The target was Josephin-2 from Lophotrochozoa.

Target sequence: MKNRVETESANGGVQIYHERQEKELCAIHAMNNLFQRKAFVQKDIDKLCYQLSPSTFFNPHRSMFGTGNYDVNVIMAAMESQGHEVIWFDKRRNTDELQLENIEGFILNIPSDYKLGGLIPLSFNRKHWVAIRKIVDTYYNLDSKLKSPDSLGDSRKVLHYLQTQLLEKERELLIIVKPEIHKDGSWKRAT

Starting minibinder sequence: MSERERKLVRKFFELLEEAERRGDPILERALRQVLELMEEDPEHQPDLVERFMRLVFGDYERLLR

Computed backbone of the complex, before any changes:
Amino acid sequence: MKNRVETESANGGVQIYHERQEKELCAIHAMNNLFQRKAFVQKDIDKLCYQLSPSTFFNPHRSMFGTGNYDVNVIMAAMESQGHEVIWFDKRRNTDELQLENIEGFILNIPSDYKLGGLIPLSFNRKHWVAIRKIVDTYYNLDSKLKSPDSLGDSRKVLHYLQTQLLEKERELLIIVKPEIHKDGSWKRAT
Amino acid sequence: MSERERKLVRKFFELLEEAERRGDPILERALRQVLELMEEDPEHQPDLVERFMRLVFGDYERLLR
């Protein structure tokens, strides 16, 4: 399946790297949009999947790798290959607890809205991955299904947006940080 | 806890042991994050495990046989 090529957005003079994919869910685009560059192509992800093979490819419960869908293990491996770590946010907590200054960005996992014949998803549990990060002074929704990045606003507005998203069922939030920030716990606000 | 909830928690610990045994540090790190949350909120361990299993494995029901 062909990907639509990235678009540099100059709205208000800010250049934003945005990969767009119209028809398939792809963690690759979320990760590239998070890094604001083409950090991965499919071959890189296939290689990571193969390196995880003793624990993933031969496990019959991980058959999704051949369909272009990726599980969180592949995302974690890919983030680590770029010197980052992934934290699964406990959505029972308030997003006001997040110390945004120490967070590189977010990957939101949401239900897929792609449907066979426009009615019900082929896989009721299929998921879509969305990158959210700050670019210059503003947080953006860099969802690869969007024609262009969607401005979410400042720090207070993105925290509210994330909180609101996590109230919906079957949504999960991954927090992307540098390893030292994960180790010392400074991705959370004190107390 | 129901029988299904006990199976979820048991499977979680089996996965953690397997990740340690195989030397899968990425999966082990992910499972240990969940373990920390489970220790903070013991009454909701099955819910935490279910959300994690769904996130990581998708259709995880076959793992619970």

Every structure and binding outcome described here came from computational prediction rather than from measurement.

## Trial 1: D41E/L55V

The starting design served as the first baseline, the best design so far. Its loop residue D41 formed a salt bridge with target R92, while L55, in helix 3, packed against target V72, W88, N109, W129 and E172. Swapping in D41E/L55V was predicted to leave a far weaker binder. The variant could not be placed reliably on the target. Since glutamate preserved the charge, the shorter valine was the likelier cause, although the edits were not separated.

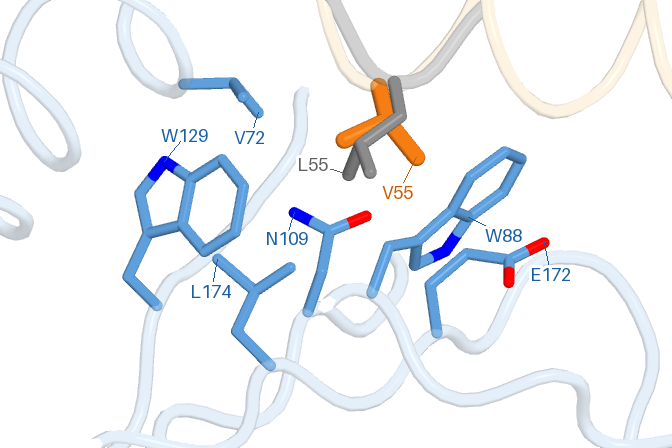
L55V beside target V72, W88, N109, W129 and E172, with the old side chain in gray, the new one in orange and target residues in blue. Dashes in these pictures mark polar contacts in a single prediction; the text follows the consensus of the predictions, so the two can differ.

## Trial 2: R51Y/L63G

Binder R51, in helix 3, lay against target W88 and K91 and formed salt bridges with D90 and E172; binder L63, in helix 4, had no consistent contact. R51Y/L63G was a large setback for predicted binding, and no dependable complex emerged. Tyrosine could not replace the salt bridges, and glycine may have loosened helix 4.

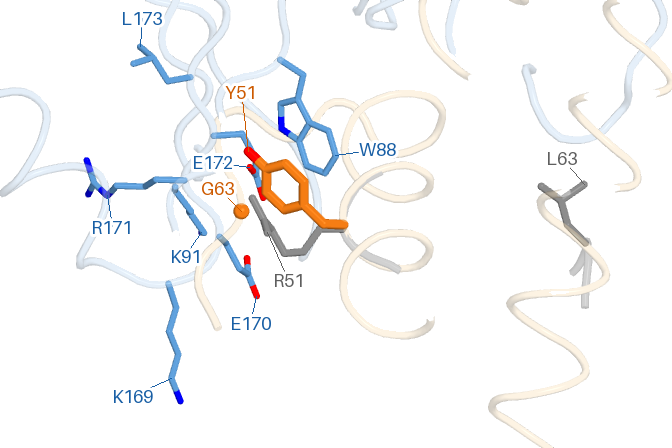
R51Y/L63G overlaid on the baseline's pose, near target W88, K91 and E172.

## Trial 3: A30E/V56T

Binder A30, in helix 2, rested on target M76, and binder V56, in helix 3, on target V72. The A30E/V56T variant's computed affinity sank far below the baseline, with its binding position unresolved. Both edits brought polar groups to nonpolar contacts, and a bulky, charged glutamate against methionine was plausibly the harder to accommodate.

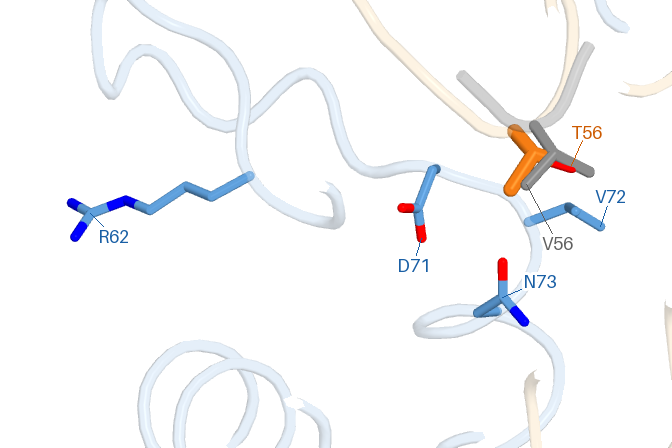
V56T with target R62, D71, V72 and N73.

## Trial 4: L48F/L55A

In helix 3 of the binder, L48 touched target R92, and L55 occupied the site around target V72, W88 and W129. Swapping in L48F/L55A gave a much weaker predicted binder, again without a trustworthy placement. Alanine probably left that site underfilled, though the larger phenylalanine at position 48 could also have interfered.

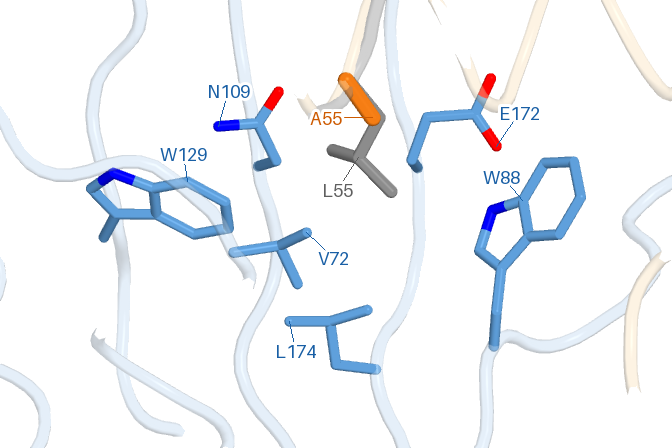
L55A overlaid on the baseline's pose, among target V72, W88, N109, W129 and E172.

## Trial 5: L55D/R62E

This trial paired an edit at binder L55, whose neighbours included target W88 and E172, with one at binder R62, which lay against target H61 from helix 4. L55D/R62E was a severe setback for modelled binding and yielded no reliable complex. Aspartate would have put a negative charge among hydrophobic side chains and close to E172. The effect of the charge reversal at position 62 remained unknown.

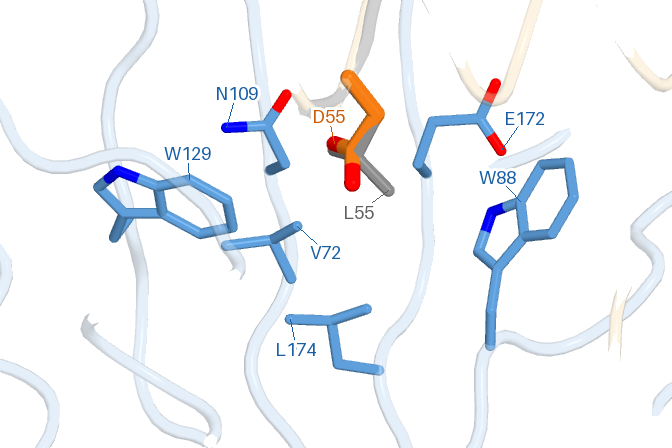
L55D overlaid on the baseline's pose, facing target V72, W88, W129 and E172.

## Trial 6: V56A

The single edit V56A shortened the binder side chain that packed on target V72. The variant's predicted affinity rose above the baseline, and it became the new baseline. A56 only grazed target V72 and N73, while binder E18 gained a contact with target F57. Alanine favours helices more than valine does, and its small size may have let the binder settle more comfortably.

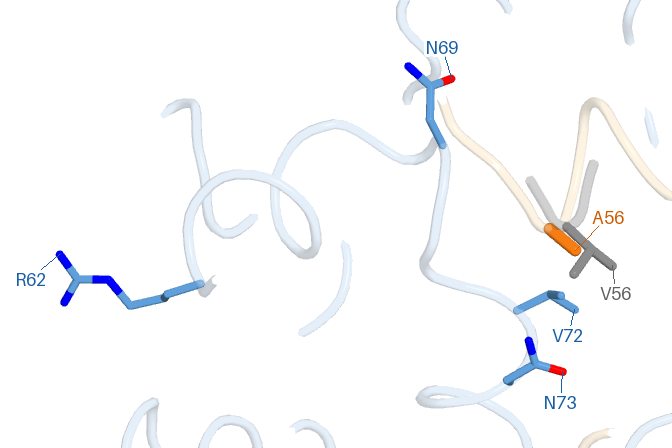
V56A near target R62, N69, V72 and N73.

## Trial 7: R29K/L55W

Binder R29, in helix 2, formed a salt bridge with target E80, and binder L55 still sat among target V72, W88 and W129. Swapping in R29K/L55W was predicted to weaken binding greatly.

K29 paired with both E80 and E85 of the target. W55 retained the leucine's contacts, reached target L174 and hydrogen-bonded to N109. Elsewhere, binder R51 regained a salt bridge with target D90 but stopped packing on E172, and binder E18 and R54 lost target F57 and E170, respectively. The bulky indole may have displaced the binder, but its effect was not isolated from that of the lysine.

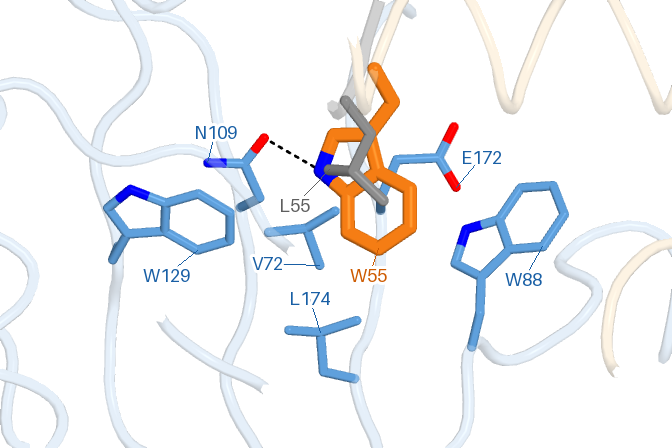
L55W among target V72, W88, N109, W129, E172 and L174.

## Trial 8: A56R

A56R placed a long, charged side chain where the binder's alanine had lightly brushed target V72 and N73. Introduced into the baseline, it was a setback for predicted binding. R56 packed on target D71 and N73 and formed a salt bridge with D71, but binder E18 lost target F57. As in trial 6, small size seemed to suit this position, and an added ion pair apparently did not compensate for the bulk.

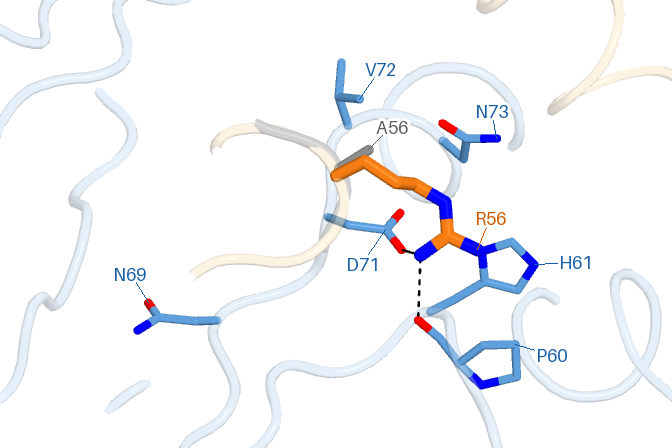
A56R with target P60, H61, D71, V72 and N73.

## Trial 9: P25T/L55I

Binder P25, in helix 2, had no stable contact with the target, whereas L55 packed on target V72, W88, N109, W129 and E172. The P25T/L55I variant's computed affinity exceeded the baseline, and both edits were carried forward.

T25 likewise stayed clear of the target. I55 lost W129, kept the other neighbours and made a backbone-to-backbone hydrogen bond with V72. Binder E18 gained target F58 and binder F52 gained target V72, while binder F57 lost target F58. Isoleucine preserved leucine's size and hydrophobicity, and removing proline may have adjusted helix 2; either could have contributed.

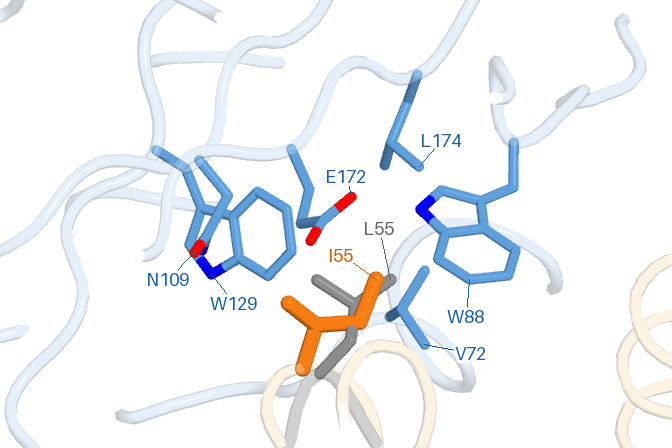
L55I among target V72, W88, N109, W129 and E172.

## Trial 10: R22E/D41F

Binder R22, in helix 1, made only glancing contact with target F58, and binder D41 formed its salt bridge with target R92. Swapping in R22E/D41F produced a stronger predicted binder, which became the baseline.

E22 merely skimmed target S55 and F57, and F41 skimmed target D90. Binder H44 now packed on and hydrogen-bonded to target R92, and binder I26 gained packing on M76, while binder L48 lost R92 and F52 lost V72. The new side chains contributed little directly, so the benefit may have come from rearrangement around them. The D41 salt bridge was evidently dispensable here.

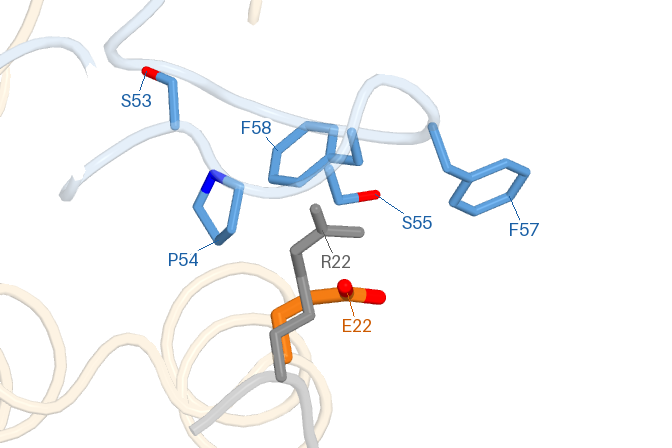
R22E beside target S53, P54, S55, F57 and F58.

## Trial 11: V34T/F52N

Binder V34 and F52 packed on target W88 from helices 2 and 3, respectively. V34T/F52N was a major setback for predicted binding, leaving no credible bound arrangement. Both edits made the covering of the tryptophan more polar, which probably weakened hydrophobic packing and may also have disturbed the binder's core.

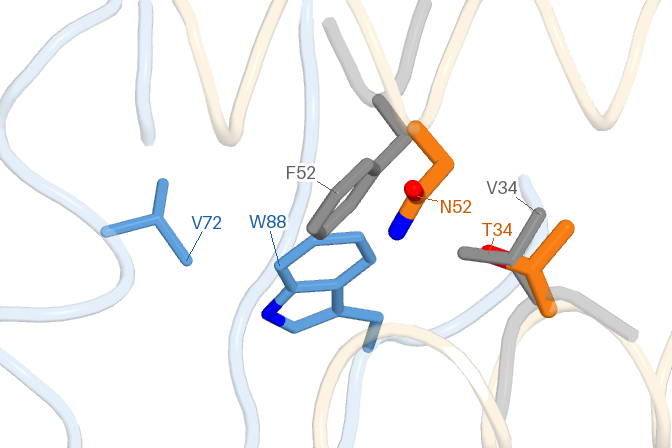
F52N and V34T with target V72 and W88.

## Trial 12: E22H/F52D

Binder E22 lay at the fringe of target S55 and F57, while binder F52 rested on target W88. The E22H/F52D variant's modelled affinity fell far below the baseline, and its placement was uncertain. Given how little E22 touched, exchanging an aromatic ring for a charge beside W88 was the more plausible cause, consistent with trial 11.

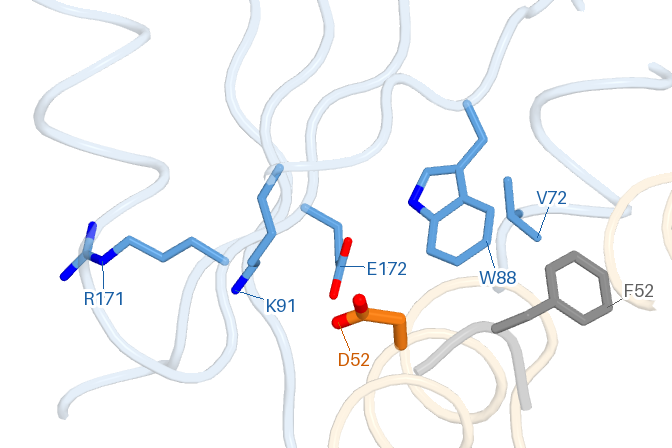
F52D overlaid on the baseline's pose, near target V72, W88, K91 and E172.

## Trial 13: H44R/D47P

Two binder residues engaged target R92: H44, in a loop, through packing and a hydrogen bond, and D47, in helix 3, through a salt bridge. Swapping in H44R/D47P left a far weaker binder in the prediction, with no well-defined complex. Arginine would have faced a like charge, while proline removed the acidic partner and may have altered the helix.

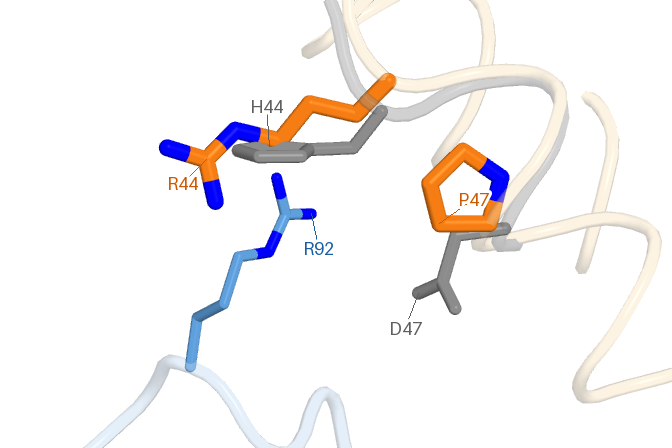
H44R/D47P beside target R92.

## Trial 14: I55L

I55L restored the binder's original residue where isoleucine now packed on target V72, N109 and E172 and shared a backbone hydrogen bond with V72. It was an essentially neutral change for predicted binding, and the baseline kept I55. Leucine preserved these interactions and also touched target W88. The two isomers thus appeared interchangeable in this background, which cautioned against crediting isoleucine alone for trial 9.

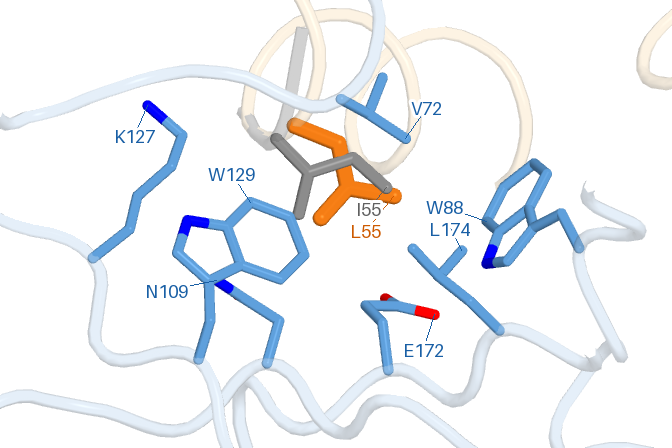
I55L among target V72, W88, N109, W129 and E172.

## Trial 15: I26Q/L27W

In helix 2, binder I26 packed on target L52, N73, M76 and A77, and binder L27 just reached N73. The I26Q/L27W variant's predicted affinity dropped below the baseline. Q26 kept only A77, W27 packed on N73, and binder F52 regained target V72. Polar glutamine probably suited this largely hydrophobic patch poorly, and the tryptophan's contact did not appear to make up the loss.

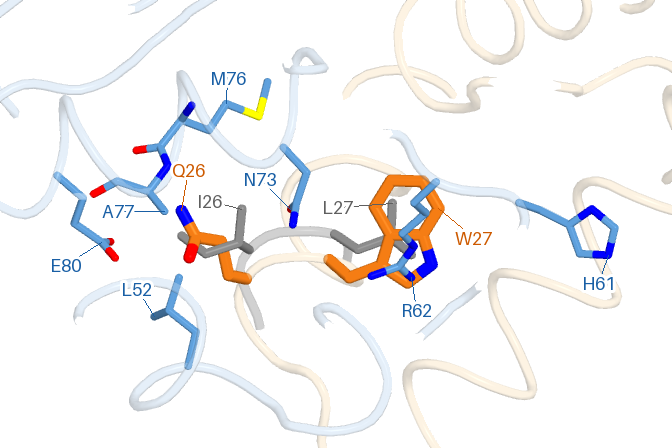
I26Q/L27W with target L52, N73, M76, A77 and E80.

## Trial 16: I26T

I26T changed only the binder isoleucine that covered target L52, N73, M76 and A77. Swapping it in was predicted to leave a much weaker binder. T26 still touched L52, M76 and A77 but lost N73, and binder E22 gained target P54. The contact changes were modest for so large a decline. Together with trial 15, the result suggested that nonpolar bulk mattered here, beyond simply remaining within reach of the patch.

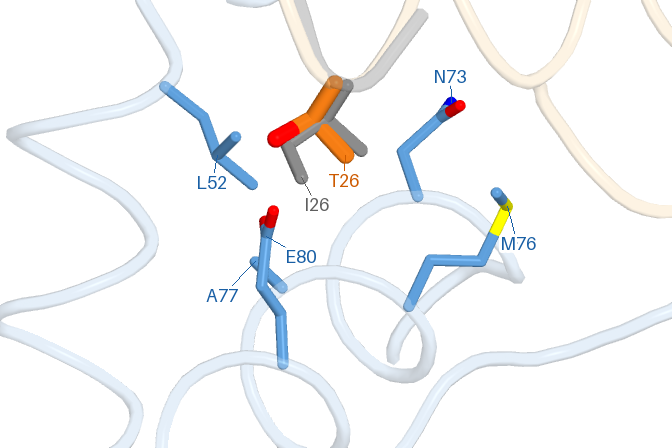
I26T with target L52, N73, M76, A77 and E80.

## The final design and the target's preferences

The best design was that of trial 10, carrying R22E/P25T/D41F/L55I/V56A. It was predicted to bind far better than the starting design, with a confidently modelled interface.

Final sequence: MSERERKLVRKFFELLEEAEREGDTILERALRQVLELMEEFPEHQPDLVERFMRIAFGDYERLLR

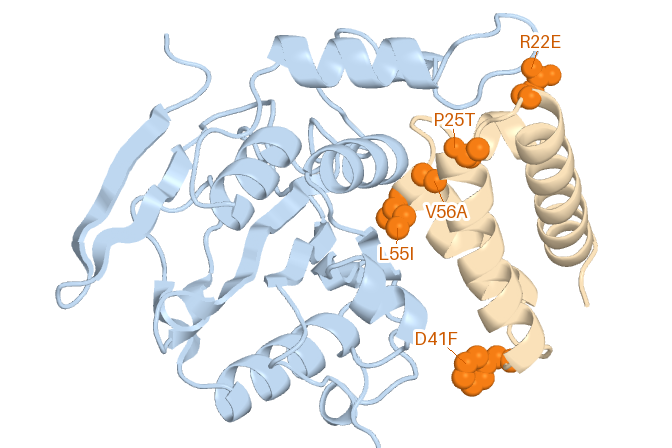
The whole final complex, with the target in pale blue, the binder in pale orange and the side chains that differ from the start as orange spheres.

The predictions favoured an interface carried by helices 2 and 3 of the binder. Binder V34, L37, L48 and F52 gave target W88 a hydrophobic cover, while Q33 hydrogen-bonded to the backbone of target V86 and W88. Binder I26 and the small A30 met the nonpolar patch around target M76. Position 55 was best served by leucine or isoleucine against target V72, and position 56 by alanine, which left its backbone hydrogen-bonded to target N73.

Complementary polar groups surrounded this core. Binder R29 paired with target E80, E40 with R93, R51 with D90 and E172, and R54 with E172, while binder H44 and D47 held target R92.

The clearest changes to avoid, from single edits, were threonine at binder position 26 and arginine at 56. Paired edits also argued against polar residues at 30, 34 and 52, smaller, charged or much larger residues at 55, and removal of R51 or the partners of target R92. Overall, the predictions favoured well-fitted hydrophobic side chains, and additional salt bridges or contacts did not by themselves ensure a better design.